Single-residue changes in an antibody Fv modelled against a WXG100 family protein

The target was a WXG100 family type VII secretion target from Aneurinibacillus migulanus.

Target sequence: MGQMRILAELASQVASELQGIGEEYEASGSRAATVMTNVQQGWQTTAKDKVNALYQEAEMSYKFARQYIDETCTMLRQLAIYAEQLAMQEEQKNK

Starting Fv, numbered sequentially along each chain: VH: QVQLVQSGAEVKKPGASVKVSCKASGYNFRLIILHWVRQAPGQGLEWMGNIIVLFDIINYAEKFKNRVTMTRDTSISTAYMELSRLRSDDTAVYYCARNRASETLAYWGQGTLVTVSS VL: DIVMTQSPLSLPVTPGEPASISCRSSQNVVHKYIGTTLEWYLQKPGQSPQLLIYKVSNRASGVPDRFSGSGSGTDFTLKISRVEAEDVGVYYCFQGLPLSFTFGQGTKVEIK

Folding the sequences together gives this model.
């Protein structure tokens, strides 16, 4: 019956690690945006427009993935809360 | 674009039941936590319960536990709240609301007025 | 259930001046898996409520920086640095601990 407490702690730990991955992903996206701005300042041709369009598509995909990471963290934390409640109910029955 | 659209206003007699729907769009419905909140005329907000859609885990406020049923239909991205054995003090606007990550009630429906009168 | 107590319940304000609303919980609103779940909502006249602040001090998207939240333990505060006419409505604190989601009574903010 300690399995539900182990599940709760594991789900919470995975959520925390995934949140950290999401934060690194956001930081990497911000660095990429800065690099793109600097590159664009150096270009005075239509190649600049094509590169910007490609970056905009990548940015949309990256922001969508970040949202899924955040919502997955929320669901894992809800699973952890639920598992802990089940463990408490089990302990109450056995005292 | 996230949107929550609720069913229309209802007039009910005491003792009847009402079922309010909330259709969610603009995000993966399975990955949300959907809450129901009501507000009697001139009164504050009152949390009724929620559903964690992916797991079909439902939590009811103790006050409503014996009279409320919350369900969802993932094929049409719709959640339902049914309140039975209606009384006149159940007259209220009923809202659905959903989370956005750790923001608990980030998006709200337009509200559904339920009037319970003899 | 966790009781959330707001003060004041009615707050007449003059535009351009600061305003402050207190919220006290009957117990700590900290959960080891989700942290402090204290939030603030505004319901403008005739509208659905809207989220202003989550996790004590984080502004929701689109919320002006004149709104700030603070507090810890059982005592929390929402501040408006310079009240504007559009800020009128009823403000609610809210706690989101599992199985115990509760609102405060509301604080009606209106222009003097």
């Amino acid at each position: 019956m300690g399995q539900m407490r182990i599940l709760a702690e594991l789900a919470s730990q995975v959520a925390s690690e995934l949140q950290g991955i999401g934060e690194e992903y956001e930081a990497s996206g911000s660095r990429a945006a800065t690099v793109m701005t600097n590159v664009q300042q150096g270009w005075q041709t239509t190649a600049k427009d094509k590169v910007n369009a490609l970056y905009q598509e990548a940015e949309m995909s990256y922001k969508f993935a970040r949202q899924y990471i955040d919502e997955t963290c929320t669901m894992l934390r809800q699973l952890a809360i639920y598992a802990e409640q089940l463990a408490m109910q089990e302990e109450q029955k056995n005292k | 674009q996230v949107q929550l659209v609720q069913s229309g206003a209802e007039v009910k007699k005491p003792g009847a039941s009402v079922k309010v729907s909330c259709k969610a769009s603009g995000y993966n419905f399975r990955l949300i936590i959907l809450h129901w909140v009501r507000q009697a005329p001139g009164q504050g907000l009152e949390w009724m319960g929620n559903i964690i859609v992916l797991f079909d885990i439902i939590n009811y406020a103790e006050k409503f536990k014996n009279r409320v049923t919350m369900t969802r239909d993932t094929s049409i991205s719709t959640a339902y709240m049914e309140l039975s054995r209606l009384r006149s003090d159940d007259t209220a606007v009923y809202y659905c609301a959903r989370n956005r990550a750790s923001e608990t009630l980030a998006y709200w429906g337009q509200g559904t007025l339920v009037t319970v009168s003899s | 259930d966790i009781v959330m107590t707001q003060s004041p319940l009615s707050l007449p304000v003059t535009p351009g001046e600061p305003a402050s609303i207190s919220c006290r919980s009957s117990q700590n609103v900290v959960h080891k898996y989700i942290g402090t779940t204290l939030e603030w909502y505004l319901q403008k006249p005739g509208q659905s409520p809207q989220l202003l602040i989550y996790k004590v001090s984080n502004r929701a998207s689109g919320v002006p920086d004149r709104f700030s939240g603070s507090g810890s333990g059982t005592d929390f505060t929402l501040k408006i640095s310079r009240v504007e006419a559009e800020d009128v409505g009823v403000y609610y604190c809210f706690q989101g601990l599992p199985l115990s989601f509760t609102f405060g009574q509301g604080t009606k903010v209106e222009i003097k």

All structures and binding outcomes were computed, and none was tested experimentally.

In the first trial, with tryptophan in place of light-chain Tyr33, the binder was predicted to hold the target about as firmly as the starting design, which remained the reference. Both rings lay against target Ala8, Ser12, Ala80, Ile81 and Glu84. A backbone hydrogen bond to target Arg77 gave way to a hydrogen bond with Ser12, apparently an even exchange.

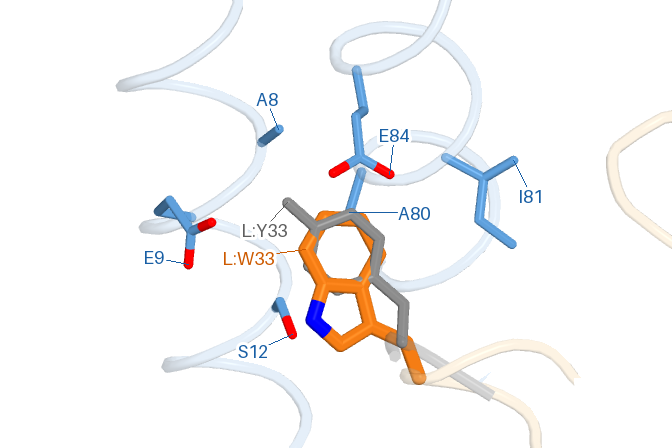
Light-chain Tyr33 (gray) changed to tryptophan (orange), with target residues (blue) including Ala8, Ser12, Ile81 and Glu84. These views use one predicted model apiece and draw its polar contacts as dashes; a bond that most other predictions lack is treated as absent in the text.

For glycine in place of light-chain Pro98, predicted binding was higher, and this variant became the reference. Proline had rested against target Ile81, whereas glycine only grazed Gln78 and Ile81. Neighbouring light-chain Leu99, however, gained contact with target Ile81 and Tyr82. Removing the rigid proline may have let the CDR-L3 loop settle its leucine onto these hydrophobic side chains.

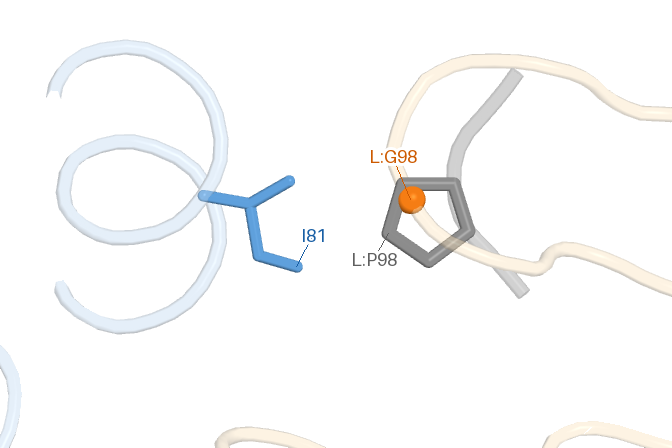
Light-chain Pro98 changed to glycine, with target Ile81.

The variant with phenylalanine in place of heavy-chain Arg98 had a far looser predicted grip and was dropped. This CDR-H3 arginine had formed a salt bridge with target Glu71, which an uncharged ring cannot do. The variant could not be placed reliably on the target, so its contacts were unknown, but loss of the charge pair was a plausible cause.

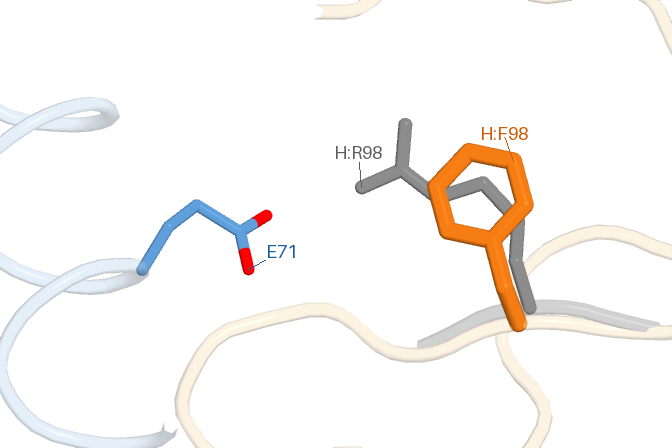
Heavy-chain Arg98 changed to phenylalanine, laid onto the earlier design's pose, with target Glu71.

With glutamate in place of heavy-chain Arg30, the modelled binder held the target about as firmly, and the reference stood. Either residue only brushed target Met75, so the charge at this CDR-H1 position seemed to matter little.

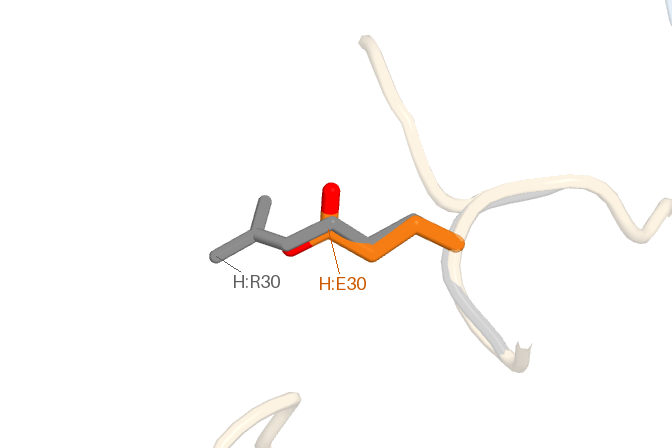
Heavy-chain Arg30 changed to glutamate.

For lysine in place of heavy-chain Ile32, computed binding was steady, and isoleucine was retained. Isoleucine had skimmed target Met75, while lysine formed a salt bridge with Glu71. Heavy-chain Arg98 lost its own bridge to that glutamate, so one positive partner appeared simply to replace another. Heavy-chain Tyr27 also left target Gln67 and Glu71, and heavy-chain Asn28 met target Tyr68.

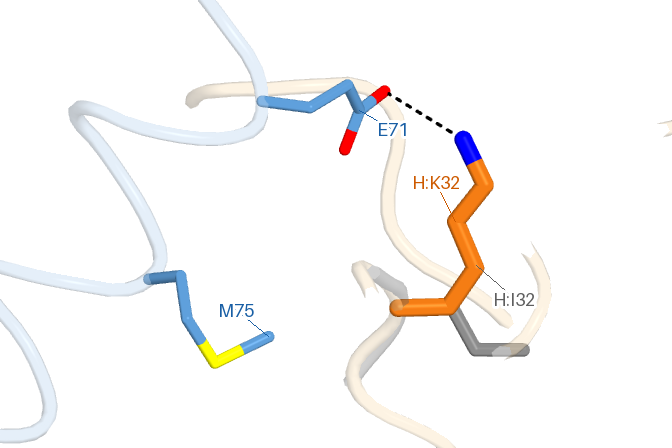
Heavy-chain Ile32 changed to lysine, with target Glu71 and Met75.

The variant with leucine in place of heavy-chain Ser102 had a predicted grip no tighter or looser than before and was not kept. Like serine, leucine made only glancing contact with target Thr74, so its larger nonpolar surface apparently went unused.

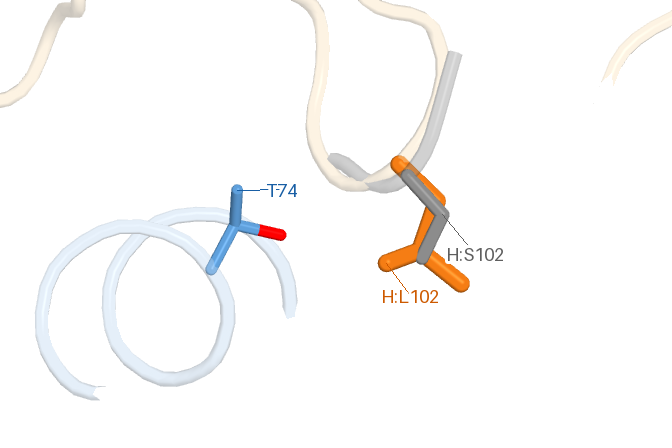
Heavy-chain Ser102 changed to leucine, with target Thr74.

With valine in place of heavy-chain Ile32, the binder was expected to hold the target about as firmly, leaving the reference unchanged. The shorter branched side chain gave up the faint contact with target Met75, which had probably contributed little.

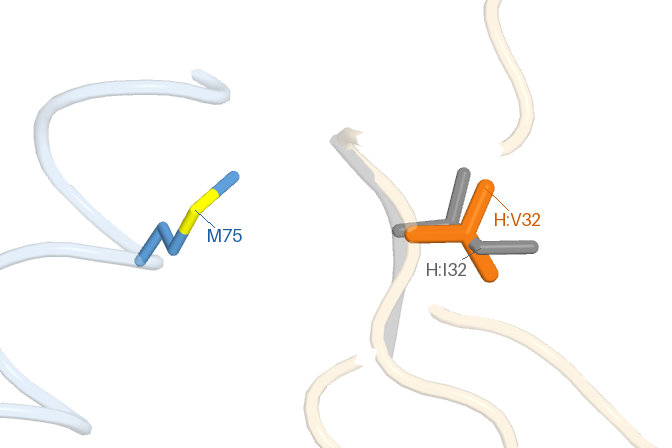
Heavy-chain Ile32 changed to valine, with target Met75.

For alanine in place of heavy-chain Ile32, predicted binding was higher, and the change joined light-chain Gly98 in the reference. Alanine also lost the touch on target Met75, but its surroundings shifted. Heavy-chain Tyr27 reached target Phe64, heavy-chain Leu31 met target Glu71, and the backbone of heavy-chain Ser102 hydrogen-bonded to target Thr74. Heavy-chain Asn99 lost a hydrogen bond to Glu71. Since neither valine nor lysine had helped, a very small side chain may have been needed to let the nearby loops sit better.

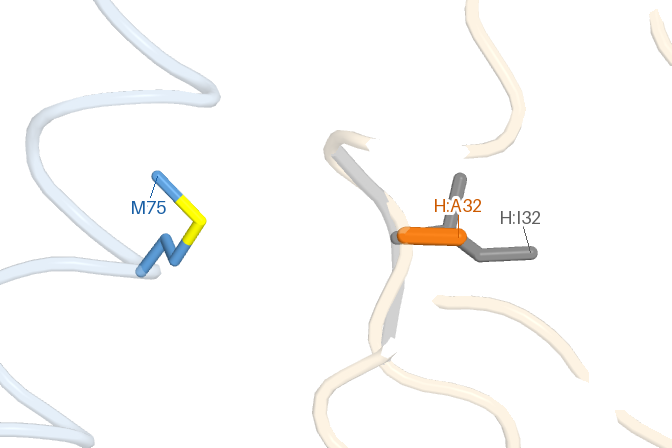
Heavy-chain Ile32 changed to alanine, with target Met75.

The variant with leucine in place of heavy-chain Ile52 had a tighter predicted grip and became the reference. In the preceding design, this CDR-H2 isoleucine lay against target Gln78. Leucine covered Met75 as well, and heavy-chain Ile33 also gained contact with that methionine. Branching farther from the backbone may have suited this nonpolar patch. The gain came although heavy-chain Tyr27 left target Phe64, heavy-chain Leu31 left Met75, and light-chain Tyr33 lost its backbone hydrogen bond to target Arg77.

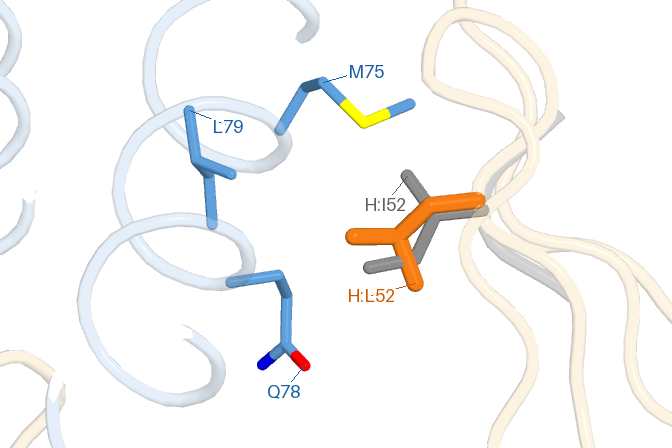
Heavy-chain Ile52 changed to leucine, with target Met75, Gln78 and Leu79.

With glycine in place of heavy-chain Ala101, the modelled binder held the target just about as firmly, and alanine stayed. Contact with target Asp70 disappeared, but the backbone hydrogen bonds to Glu71 and Thr74 survived, suggesting that the main chain mattered more here than the methyl group.

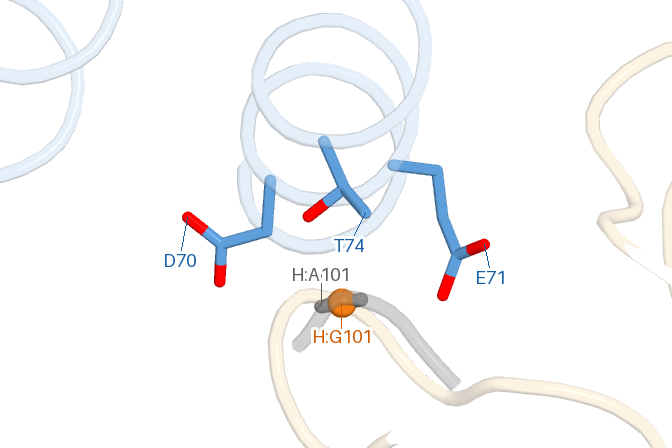
Heavy-chain Ala101 changed to glycine, with target Asp70, Glu71 and Thr74.

For isoleucine in place of light-chain Ser100, computed binding was steady, and the change was set aside. Neither side chain made lasting contact with the target. Light-chain Tyr33 recovered its backbone hydrogen bond to target Arg77 without evident benefit.

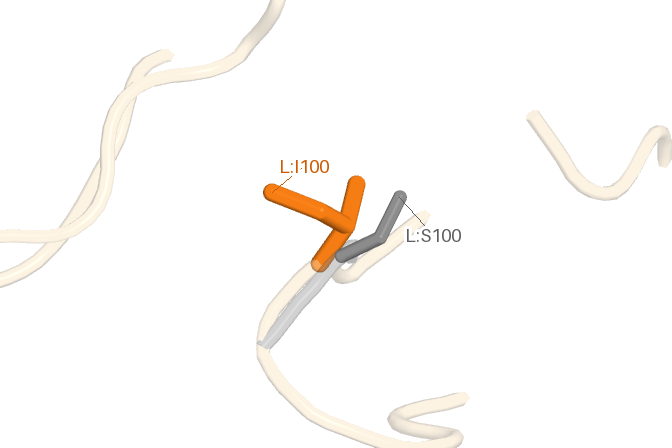
Light-chain Ser100 changed to isoleucine.

The variant with serine in place of light-chain Gly96 had much the same predicted grip and was not adopted. This CDR-L3 position did not engage the target in either form. Light-chain Tyr33 lost contact with target Ala8 at no apparent cost.

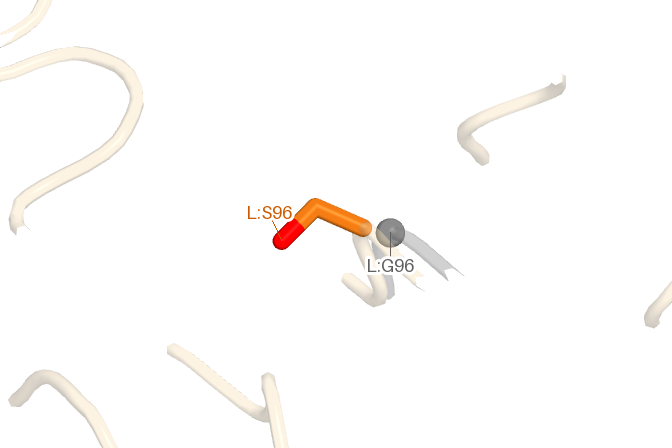
Light-chain Gly96 changed to serine.

With lysine in place of heavy-chain Glu103, the binder was predicted to hold the target about as firmly, and the reference stood. Neither residue had a stable partner on the target, which may explain why the charge reversal was tolerated. Heavy-chain Arg100 gained a hydrogen bond to target Gln67.

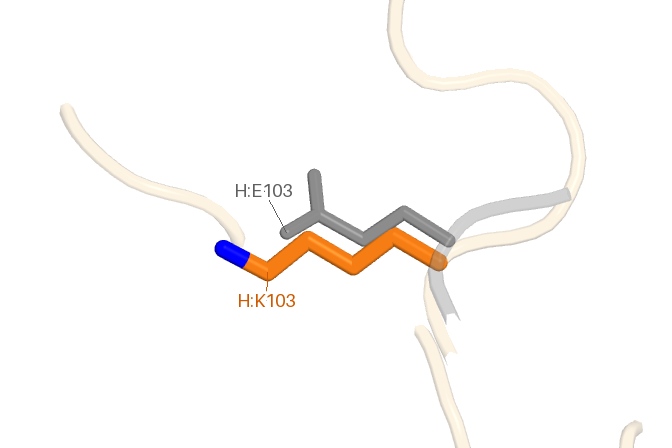
Heavy-chain Glu103 changed to lysine.

For serine in place of light-chain Thr37, modelled binding was steady, and threonine was kept. The change removed only a methyl group from a CDR-L1 residue that made no consistent target contact before or after.

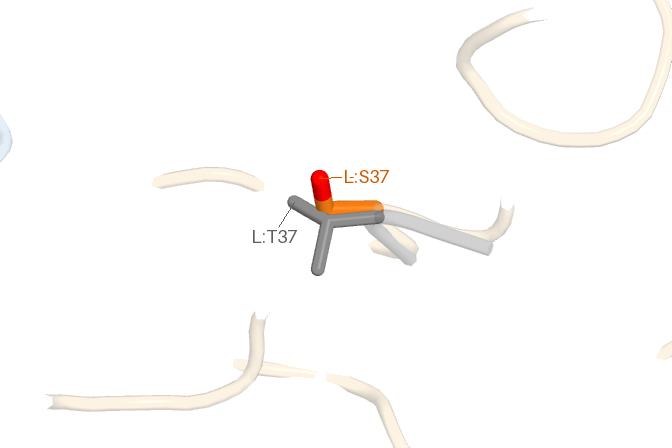
Light-chain Thr37 changed to serine.

The variant with asparagine in place of heavy-chain Asp56 had an essentially unchanged predicted grip and was not carried forward. The change removed a negative charge from CDR-H2, but neither residue engaged the target. The backbone hydrogen bond from light-chain Tyr33 to target Arg77 reappeared, again with no clear effect.

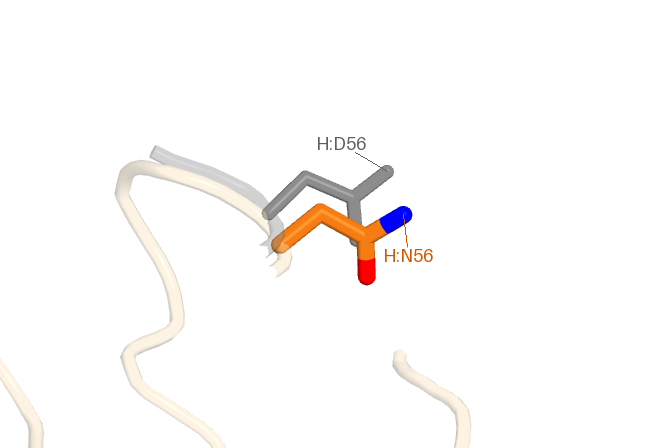
Heavy-chain Asp56 changed to asparagine.

With serine in place of heavy-chain Asn59, the binder was expected to hold the target about as firmly, so asparagine remained. Shortening the side chain removed a marginal contact with target Tyr82 that seemed dispensable.

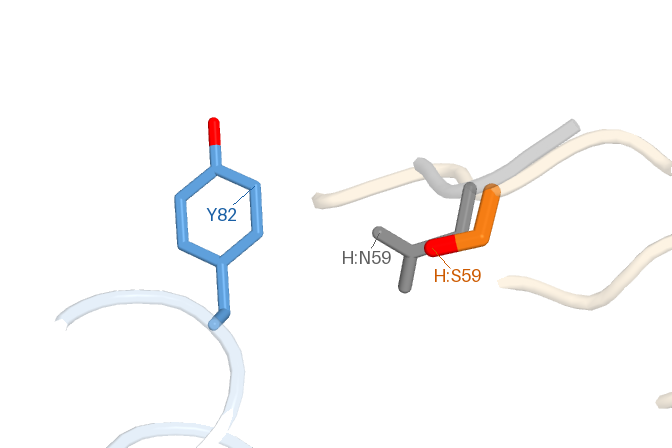
Heavy-chain Asn59 changed to serine, with target Tyr82.

For tyrosine in place of light-chain Leu99, predicted binding was steady, and leucine was retained. Tyrosine kept the contacts with target Ile81 and Gln85 but lost Tyr82. Elsewhere, heavy-chain Arg100 lay against target Gln67 and hydrogen-bonded to it, and light-chain His31 hydrogen-bonded to target Glu84. These gains may have offset the loss.

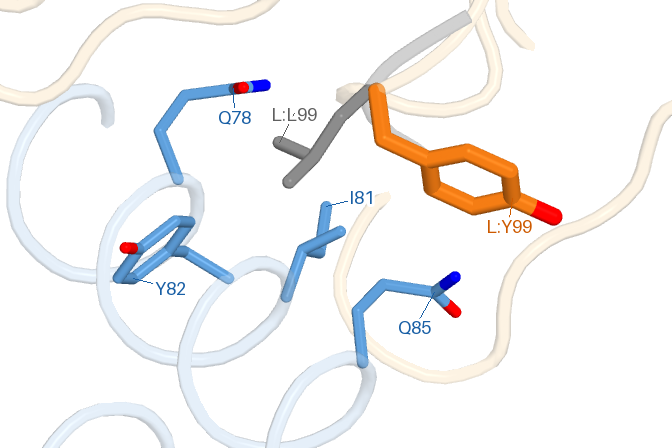
Light-chain Leu99 changed to tyrosine, with target Gln78, Ile81, Tyr82 and Gln85.

The best design overall combined light-chain Gly98 with heavy-chain Ala32 and Leu52. It was predicted to bind far better than the starting design, although confidence in its modelled interface was only moderate.

Final sequence: VH: QVQLVQSGAEVKKPGASVKVSCKASGYNFRLAILHWVRQAPGQGLEWMGNILVLFDIINYAEKFKNRVTMTRDTSISTAYMELSRLRSDDTAVYYCARNRASETLAYWGQGTLVTVSS VL: DIVMTQSPLSLPVTPGEPASISCRSSQNVVHKYIGTTLEWYLQKPGQSPQLLIYKVSNRASGVPDRFSGSGSGTDFTLKISRVEAEDVGVYYCFQGLGLSFTFGQGTKVEIK

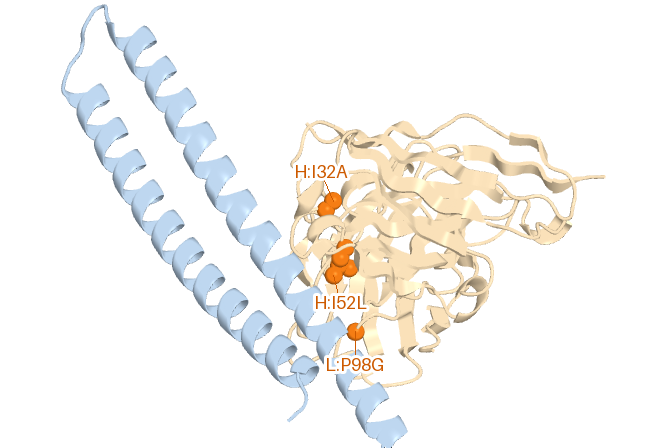
The final complex, with the target in pale blue, the binder in pale orange and side chains that differ from the start as orange spheres.

On this helical target, the predictions favored a positive partner for target Glu71, supplied by heavy-chain Arg98, along with backbone hydrogen bonds from heavy-chain Ala101 to Glu71 and Thr74 and from Ser102 to Thr74. They also favored broad nonpolar coverage. Heavy-chain Tyr27 and Leu31 covered target Gln67, Tyr68 and Glu71, while heavy-chain Ile33, Leu52, Phe55 and Ile57 covered target Met75, Gln78, Leu79 and Tyr82. Light-chain His31, Tyr33, Ile34 and Leu99 surrounded target Ile81, and light-chain Lys32 paired with target Glu84 despite lying near the like charge of Arg5. Most of these positions were never varied, so their individual importance remained untested.

Where alternatives were compared, the predictions preferred leucine at heavy-chain position 52 and very small residues at heavy-chain position 32 and light-chain position 98, which seemed to let neighbouring residues fit better. They accepted tyrosine or tryptophan at light-chain position 33, and leucine or tyrosine at light-chain position 99. Added bulk or altered charge at the fringe of the interface brought no predicted gain. The clearest change to avoid was replacing heavy-chain Arg98 with an uncharged aromatic ring, which removed the positive partner of target Glu71.